Antibody design against a tyrosine-type recombinase/integrase from Alphaproteobacteria

Target sequence: MARIPTPERLPVVLSTEEVALLLAHAPNLKYRAVLSIAYGCGLWVSEVAHLKVADIDSARMLIRVEQGKGRKDRYVMLAPDLLDLLRRWWKERRPQDWLFPGLHLIDF

Starting antibody Fv, numbered sequentially along each chain: VH: QVQLLESGGKLVKPGGSLRLSCAASGFTSDNGKDIWIRQAPGKGLEWISYISRNSDSIIYADSLMGRFTISRDNAKNSLYLQMNSLRTEDTAVYYCARDSLYRGRDNNRLILLVHWGQGTLVTVSS VL: DIVMTQSPLSLPVTPGEPASISCRSSQSLFIIIGYYVLEWYLQKPGQSPQLLIYLASKRFSGVPDRFSGSGSGTDFTLKISRVEAEDAGVYYCMQLMDTPRTFGGGTKVEIK

Predicted complex (target, then binder):
Amino acid sequence: MARIPTPERLPVVLSTEEVALLLAHAPNLKYRAVLSIAYGCGLWVSEVAHLKVADIDSARMLIRVEQGKGRKDRYVMLAPDLLDLLRRWWKERRPQDWLFPGLHLIDF
Amino acid sequence: QVQLLESGGKLVKPGGSLRLSCAASGFTSDNGKDIWIRQAPGKGLEWISYISRNSDSIIYADSLMGRFTISRDNAKNSLYLQMNSLRTEDTAVYYCARDSLYRGRDNNRLILLVHWGQGTLVTVSS
Amino acid sequence: DIVMTQSPLSLPVTPGEPASISCRSSQSLFIIIGYYVLEWYLQKPGQSPQLLIYLASKRFSGVPDRFSGSGSGTDFTLKISRVEAEDAGVYYCMQLMDTPRTFGGGTKVEIK
């Protein structure tokens, strides 16, 4: 069973409805996209920070999460609406290698 | 018991400047935003600017073309909008508004834009 | 900026009959699975706007259940199942996907 990461420093009892409004009040599209992946795909924010553009597989609707140290990569579902959000982010920033360049984990 | 009250709206000539104030009474929301929204006569609502409680996040609508500055004074619990190089198109009622933390039907904690002032009219005319 | 387009611009309604207002956004308002960051406001004559619906479909406290919101992606609807006289005013949708926030052009609901 895939591990479902808990977002660091957020209340355990926060509903998805509360999360949605929190995301709407995020300071910019970058942080909104990062948090949408974290909550929507069950990833740690640190895992999201290490995503590359190449990890987004729109043909198979998957996101590759690199495990490191010779461990096998894991894959999570990429919902169509989340892909649309990421495409908006891509159009705004045009990232080449890291999906979220200049992302600082302290900002969360 | 939260109340927002705009002031400073008046008739100004094109090219002039005007400073609007919004006095807040009641509670401070650490997670809320203070917002200016305007409505030209007979027209719809236009979101124009917001500022975070710490003044560390400030956004303007592009239509302002850098002519307006939002600020706040937390000691006076006041929000300001400095308007420069005014044009006839800036004629509007200006509202201040503030997010508040609210509990929904499922006892969820939600940040919603519930509190609006009554508005202050700015007229820019020769 | 995200463009919000409302229709119709004017909606005369007989009391007791349903009303339906459309709002379309130039970009998806998806924020998380199951939720879109769209709000509906009512501005009654001579009053400041008041919040009706948040997250496209959730009624704010005190809003009668004759009001309902629906939609997804870029296409959203506000429905009033049986219009009452107090429902007259201008209805606005607003997106919270991007800054600046943007409103639709408004739909004036008039009681015939």
């Amino acid at each position: 069973m895939a591990r479902i990461p808990t977002p660091e420093r957020l209340p355990v009892v926060l509903s998805t409805e509360e999360v949605a409004l929190l995301l709407a009040h995020a300071p910019n599209l970058k942080y909104r996209a990062v948090l949408s992946i974290a909550y929507g795909c069950g990833l740690w924010v640190s895992e999201v920070a290490h995503l590359k553009v190449a990890d987004i597989d729109s043909a198979r609707m998957l996101i590759r999460v690199e495990q490191g140290k010779g461990r096998k990569d894991r894959y999570v579902m990429l919902a169509p609406d989340l892909l649309d959000l990421l495409r908006r982010w891509w159009k705004e920033r045009r990232p080449q290698d890291w999906l979220f360049p200049g992302l600082h984990l302290i900002d969360f | 018991q939260v109340q927002l009250l705009e002031s400073g709206g008046k008739l100004v000539k094109p090219g002039g400047s005007l400073r609007l104030s919004c006095a807040a009474s009641g509670f401070t929301s650490d997670n809320g935003k203070d917002i200016w929204i305007r409505q030209a006569p007979g027209k719809g609502l236009e979101w124009i600017s917001y500022i975070s409680r710490n003044s560390d996040s400030i956004i303007y609508a592009d239509s302002l073309m850098g002519r307006f500055t939002i600020s706040r004074d937390n000691a006076k619990n006041s929000l300001y909008l400095q308007m420069n190089s005014l044009r006839t198109e800036d004629t509007a009622v200006y509202y201040c508004a503030r997010d508040s933390l609210y509990r929904g039907r499922d006892n969820n904690r939600l940040i919603l834009l519930v509190h609006w002032g009554q508005g202050t009219l700015v007229t820019v005319s020769s | 900026d995200i463009v919000m387009t409302q229709s119709p611009l004017s909606l005369p309604v007989t009391p007791g009959e349903p009303a339906s207002i459309s709002c379309r956004s130039s970009q998806s308002l998806f924020i998380i699975i199951g939720y879109y960051v769209l709000e509906w406001y009512l501005q009654k004559p001579g009053q400041s706007p008041q919040l009706l619906i948040y997250l496209a479909s959730k009624r704010f406290s005190g809003v009668p259940d004759r009001f309902s919101g629906s939609g997804s992606g870029t296409d959203f609807t506000l429905k009033i199942s049986r219009v009452e006289a107090e429902d007259a005013g201008v209805y606005y949708c607003m997106q919270l996907m991007d800054t600046p926030r943007t409103f639709g052009g408004g739909t004036k609901v008039e009681i015939k």

All structures and binding effects described here were predicted by computation, not measured.

1. Light-chain K58N decreased predicted affinity. Lys58, in CDR-L2, had rested against target Glu17, and the mutant could not be placed reliably on the target. A long, positive side chain probably suited this acidic neighbor better than a short amide. The starting design remained the incumbent.

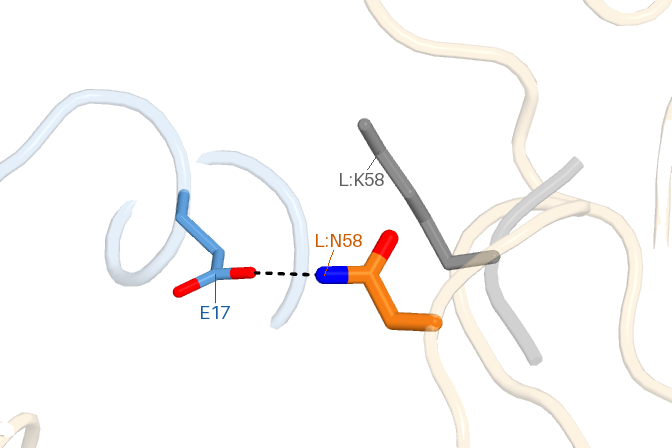
Light-chain K58N beside target Glu17, with the old side chain gray, the new one orange and target residues blue. The close-ups each come from a single predicted structure, whose polar contacts are dashed; the text goes by what most predictions agree on, which may be fewer bonds.

2. Heavy-chain D99E left predicted affinity about the same. In CDR-H3, Asp99 had only grazed target His25, whereas the longer glutamate lay against it and formed a hydrogen bond. The added contact brought no evident benefit, and Asp99 stayed.

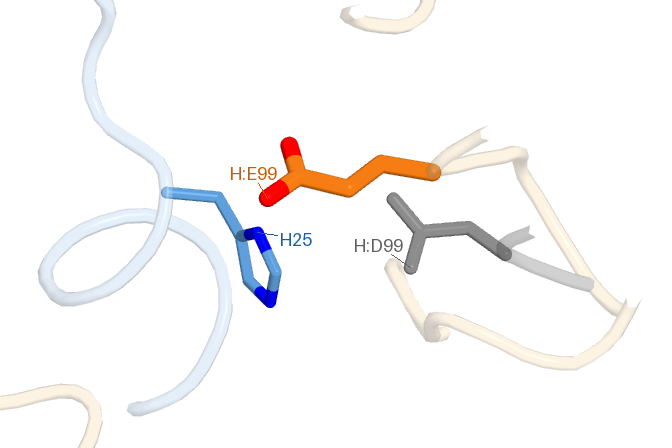
Heavy-chain D99E beside target His25.

3. Light-chain I33H gave a predicted gain and became the incumbent. Ile33, in CDR-L1, had scarcely reached target Gly40. Histidine instead settled against target Thr16, perhaps because its polar ring suited that partly polar surface. Heavy-chain Asp99 also gained contact with target His25.

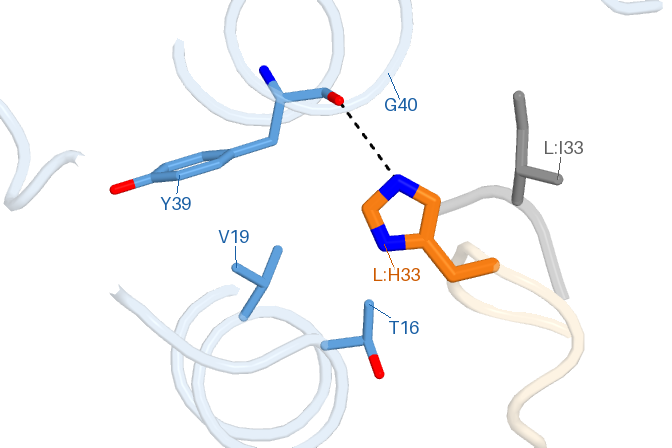
Light-chain I33H with target Thr16, Val19, Tyr39 and Gly40.

4. Heavy-chain L110I with light-chain D98V and R101L caused a large predicted loss and was discarded. No dependable pose emerged. In CDR-H3, Leu110 had contacted target Glu17, Glu18 and Leu21. In CDR-L3, Asp98 had formed a salt bridge with target Arg88, and Arg101 a hydrogen bond to the target's Ala24 backbone. Hydrocarbon side chains can make neither bond, a plausible explanation, although no mutation was tested alone.

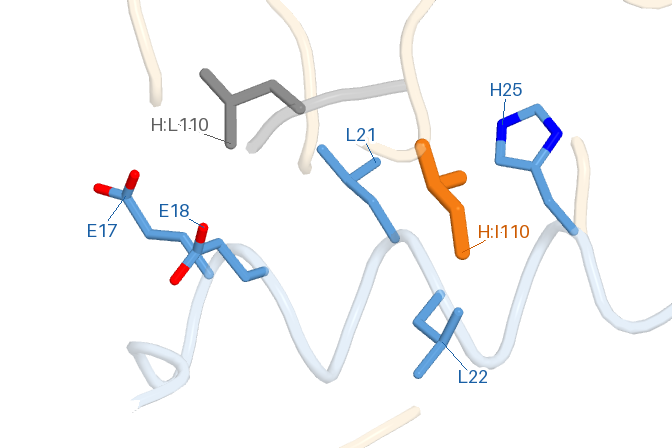
Heavy-chain L110I, overlaid on the earlier pose, with target Glu17, Glu18 and Leu21.

5. Heavy-chain D56G with light-chain H33N and M97Y produced no appreciable predicted change, so the incumbent stood. Heavy-chain position 56, in CDR-H2, had no persistent target contact either way. On the light chain, Asn33 barely reached target Thr16, while Tyr97 in CDR-L3 kept methionine's backbone hydrogen bond to target Arg32 and also leaned on that residue. These changes may have offset each other.

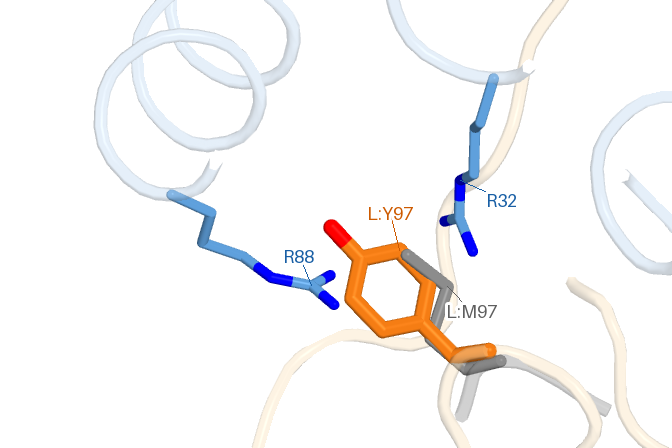
Light-chain M97Y with target Arg32 and Arg88.

6. Predicted affinity fell sharply with light-chain L55N, which was not kept. Leu55, in CDR-L2, had nestled against target Glu17, Ala20 and Leu21, and without it the binding orientation became uncertain. Asparagine is similar in size but polar, so this patch of helix appeared to need a hydrophobic partner.

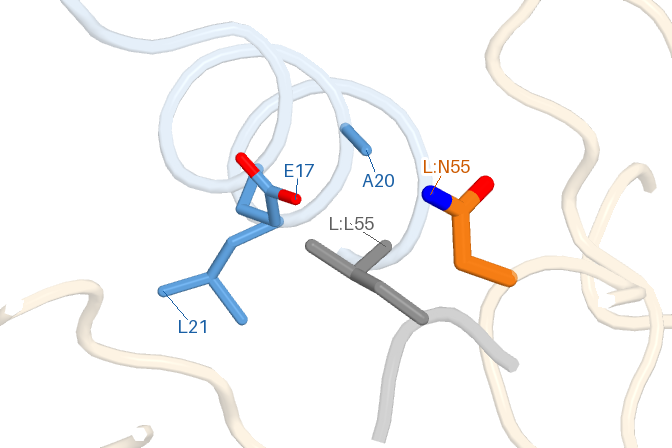
Light-chain L55N with target Glu17, Ala20 and Leu21.

7. Heavy-chain N108D and I111P with light-chain L96D yielded a predicted loss and were dropped. In CDR-H3, Asn108 had hydrogen-bonded to target Glu17 and touched Glu18; aspartate did neither, possibly repelled by those acids. Pro111 contacted target Leu21 and His25 but, lacking an amide hydrogen, could not donate a backbone bond like the one Ile111 had shared with His25. In CDR-L3, Asp96 added a hydrogen bond to the His25 contact that leucine had made, without rescuing the combination.

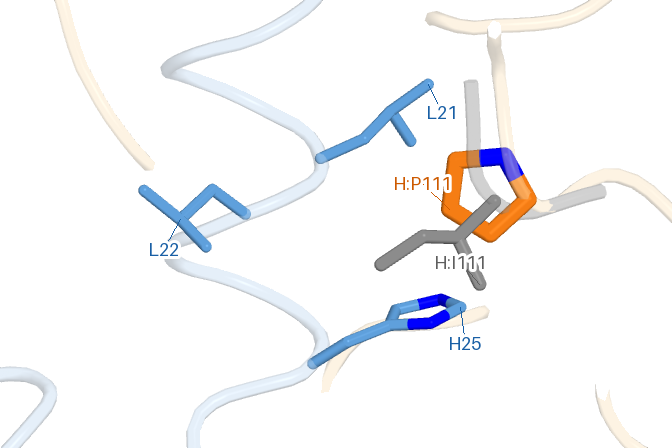
Heavy-chain I111P with target Leu21, Leu22 and His25.

8. Light-chain R101Q lowered predicted affinity, and Arg101 was retained. The shorter glutamine lost the hydrogen bond to the target's Ala24 backbone, suggesting that arginine's reach mattered. The antibody also shifted: heavy-chain Leu101 met target Leu21, Leu22 and His25, while heavy-chain Lys33 and Asn108 lost their hydrogen bonds to the target.

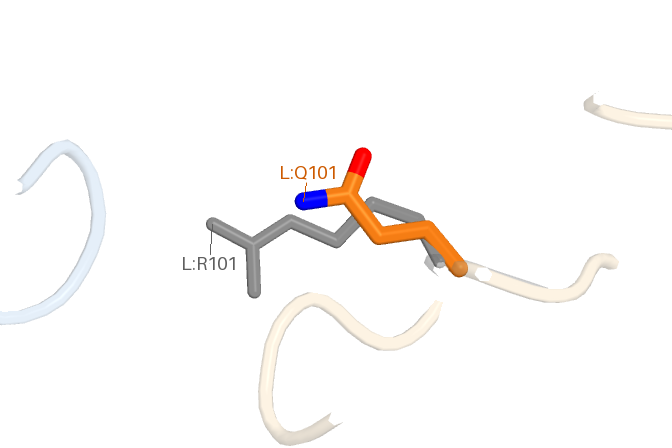
Light-chain R101Q, with the old binder overlaid on the new pose and no target residue near enough to draw.

9. Heavy-chain D99E and I111K with light-chain H33P and M97F decreased predicted affinity, leaving the incumbent in place. On the heavy chain, Glu99 preserved aspartate's contacts with target His25, but Lys111 lost the backbone bond to it. On the light chain, Pro33 traded target Thr16 for Gly40, while Phe97 kept its backbone bond to target Arg32 and reached Leu85 and Arg88. The lost contacts may have outweighed the new ones.

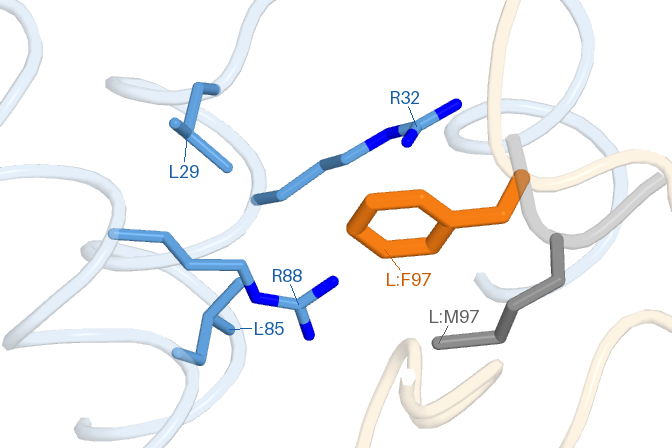
Light-chain M97F with target Leu29, Arg32, Leu85 and Arg88.

10. A predicted loss followed heavy-chain L112I with light-chain K58L and D98E, and none was kept. The pose moved, and heavy-chain Ile112 in CDR-H3 met target His25, whereas leucine had brushed Leu21. Light-chain Glu98 preserved the salt bridge to target Arg88. Light-chain Leu58 still touched target Glu17 but lacked the salt bridge lysine made in the incumbent. Together with K58N, this suggested that positive charge mattered there.

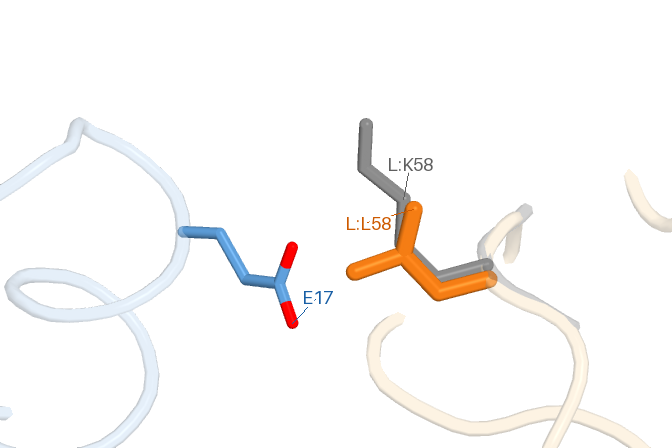
Light-chain K58L beside target Glu17, with the old binder overlaid on the new pose.

11. Heavy-chain S52T was roughly neutral for predicted affinity and was not adopted. Ser52, in CDR-H2, had no lasting target contact, and threonine, larger by a methyl group, only skimmed target Pro27. Heavy-chain Ile111 also picked up target Leu22, to little apparent effect.

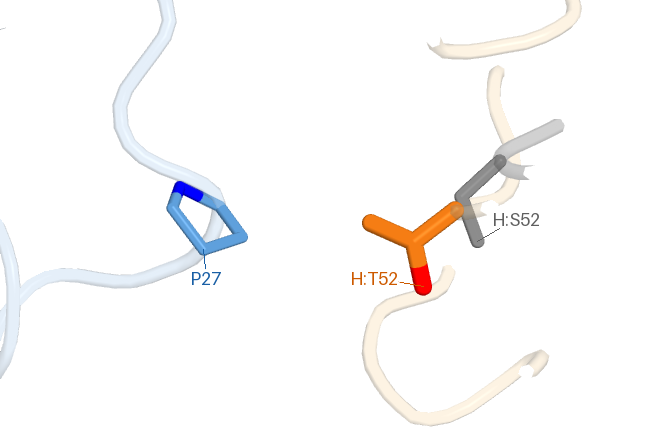
Heavy-chain S52T beside target Pro27.

12. Heavy-chain S29Y with light-chain M97D and T99W increased predicted affinity, and this mutant became the incumbent. Heavy-chain position 29, in CDR-H1, made no stable contact before or after. In CDR-L3, Asp97 kept the backbone bond to target Arg32 and added a salt bridge to Arg88. Where Thr99 had made no regular contact, tryptophan covered target His25 and Pro27 and hydrogen-bonded to the Ala26 backbone. Charge pairing and the broad ring were plausible contributors, though neither was isolated.

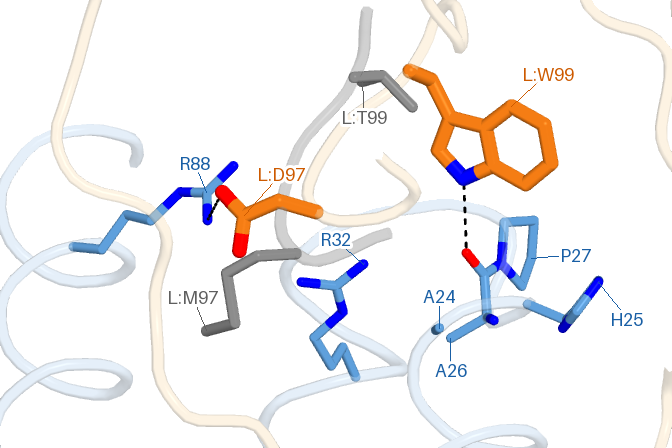
Light-chain T99W and M97D with target His25, Ala26, Pro27, Arg32 and Arg88.

13. Predicted affinity declined with heavy-chain Y50R plus light-chain F30L, I31V and R101G, so the incumbent stayed. In CDR-H2, Arg50 bonded to the target's Pro27 backbone, whereas tyrosine had grazed His25. The smaller CDR-L1 residues kept their target partners, Asp84 and Arg88 for Leu30 and Asp81 for Val31. Light-chain Gly101 lost the bond to target Ala24, and nearby Trp99 lost its hold on target His25 and Ala26. As with R101Q, removing the arginine was a likely cost.

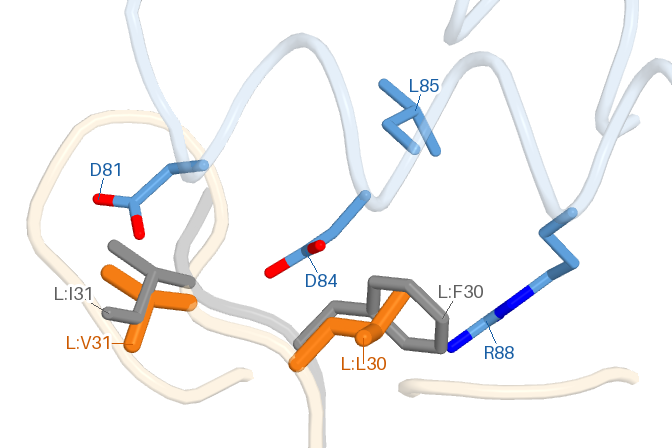
Light-chain F30L and I31V with target Asp81, Asp84, Leu85 and Arg88.

14. With heavy-chain S57T, predicted affinity hardly moved, and the incumbent was unchanged. In CDR-H2, threonine made fuller contact with target Pro27 than serine had. Heavy-chain Asn108 meanwhile lost its hydrogen bond to target Glu17, which may have cancelled any benefit.

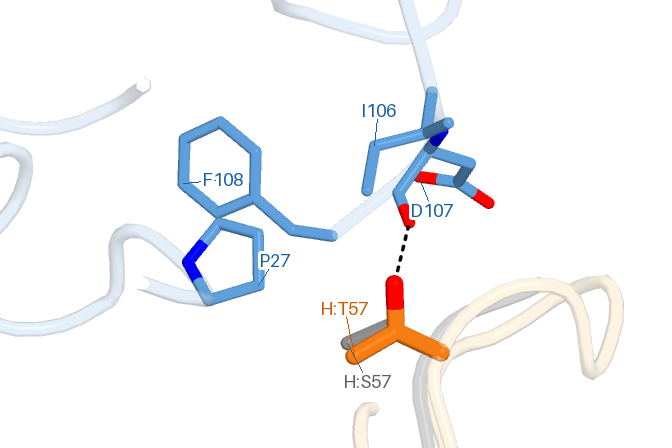
Heavy-chain S57T near target Pro27, with the old binder overlaid on the new pose.

15. Heavy-chain K33N, S57T and D106R with light-chain I32S brought a predicted gain and became the incumbent. In CDR-H1, Asn33 hydrogen-bonded to the backbone of target His25, a residue lysine had only brushed. Heavy-chain Thr57 now touched and bonded to target Asn28, while position 106 in CDR-H3 still had no consistent contact. In CDR-L1, Ser32 exchanged isoleucine's packing against target Leu23 for glancing contacts. The pose shifted, bringing heavy-chain Leu101 onto target Leu21 and Leu22 and heavy-chain Tyr50 to the Pro27 backbone, while heavy-chain Asn108 and Arg109 let go. Since S57T alone had been neutral, the gain presumably depended on at least one of its companions.

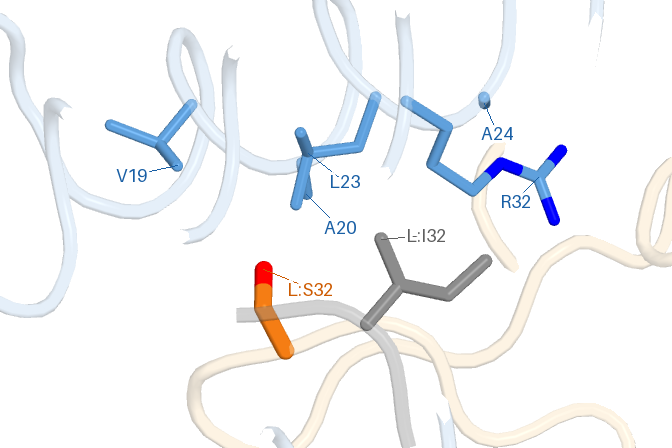
Light-chain I32S with target Val19, Ala20 and Leu23.

16. Heavy-chain N31L, N33S and R53Y made little difference to predicted affinity and were not carried forward. In CDR-H1, Leu31 sat more firmly against target Ile4 than asparagine had, but Ser33 lost the bond to target His25. In CDR-H2, Tyr53 gave up arginine's contact with target Pro27 and barely reached Met1. The new hydrophobic contact may have balanced these losses.

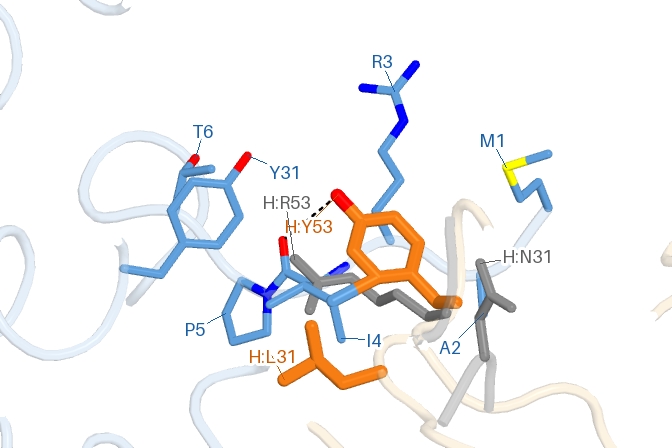
Heavy-chain R53Y and N31L with target Met1, Arg3 and Ile4.

The best design was mutant 15, with a large predicted gain over the start and a confidently modelled interface. It carried heavy-chain S29Y, K33N, S57T and D106R, and light-chain I32S, I33H, M97D and T99W.

Final sequence: VH: QVQLLESGGKLVKPGGSLRLSCAASGFTYDNGNDIWIRQAPGKGLEWISYISRNSDTIIYADSLMGRFTISRDNAKNSLYLQMNSLRTEDTAVYYCARDSLYRGRRNNRLILLVHWGQGTLVTVSS VL: DIVMTQSPLSLPVTPGEPASISCRSSQSLFISHGYYVLEWYLQKPGQSPQLLIYLASKRFSGVPDRFSGSGSGTDFTLKISRVEAEDAGVYYCMQLDDWPRTFGGGTKVEIK

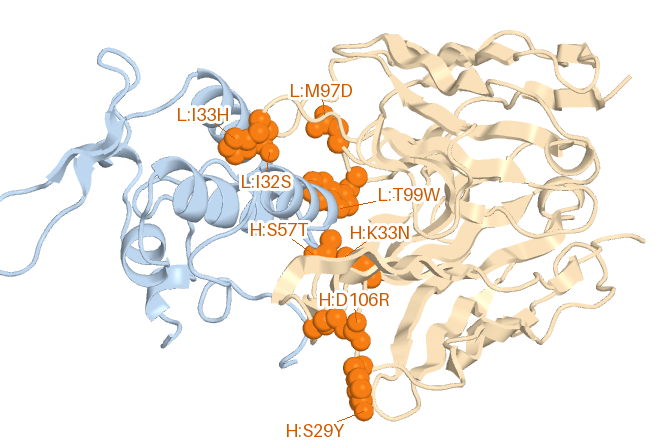
The final complex, with the target pale blue, the binder pale orange and side chains differing from the start as orange spheres.

The predictions favored a binder that gripped the target helix from Thr16 to His25. Single mutations gave the clearest support, all on the light chain: hydrophobic Leu55 against target Ala20 and Leu21, long and positive Lys58 beside target Glu17, and His33 at target Thr16. Light-chain Arg101 was also favored, although its bond to target Ala24 was not among the final contacts.

With less certainty, because they were changed only in groups, the predictions favored acids at light-chain 97 and 98 facing the target's Arg32 and Arg88 patch, and a large aromatic at light-chain 99 over target Pro27 to Arg32. Small polar residues at heavy-chain 33 and 57 suited target His25 and Asn28, though Asn33 appeared replaceable. The predictions argued against a polar residue at light-chain 55, removing the charge at light-chain 58 or 101 and, more tentatively, placing an acid beside target Glu17 and Glu18.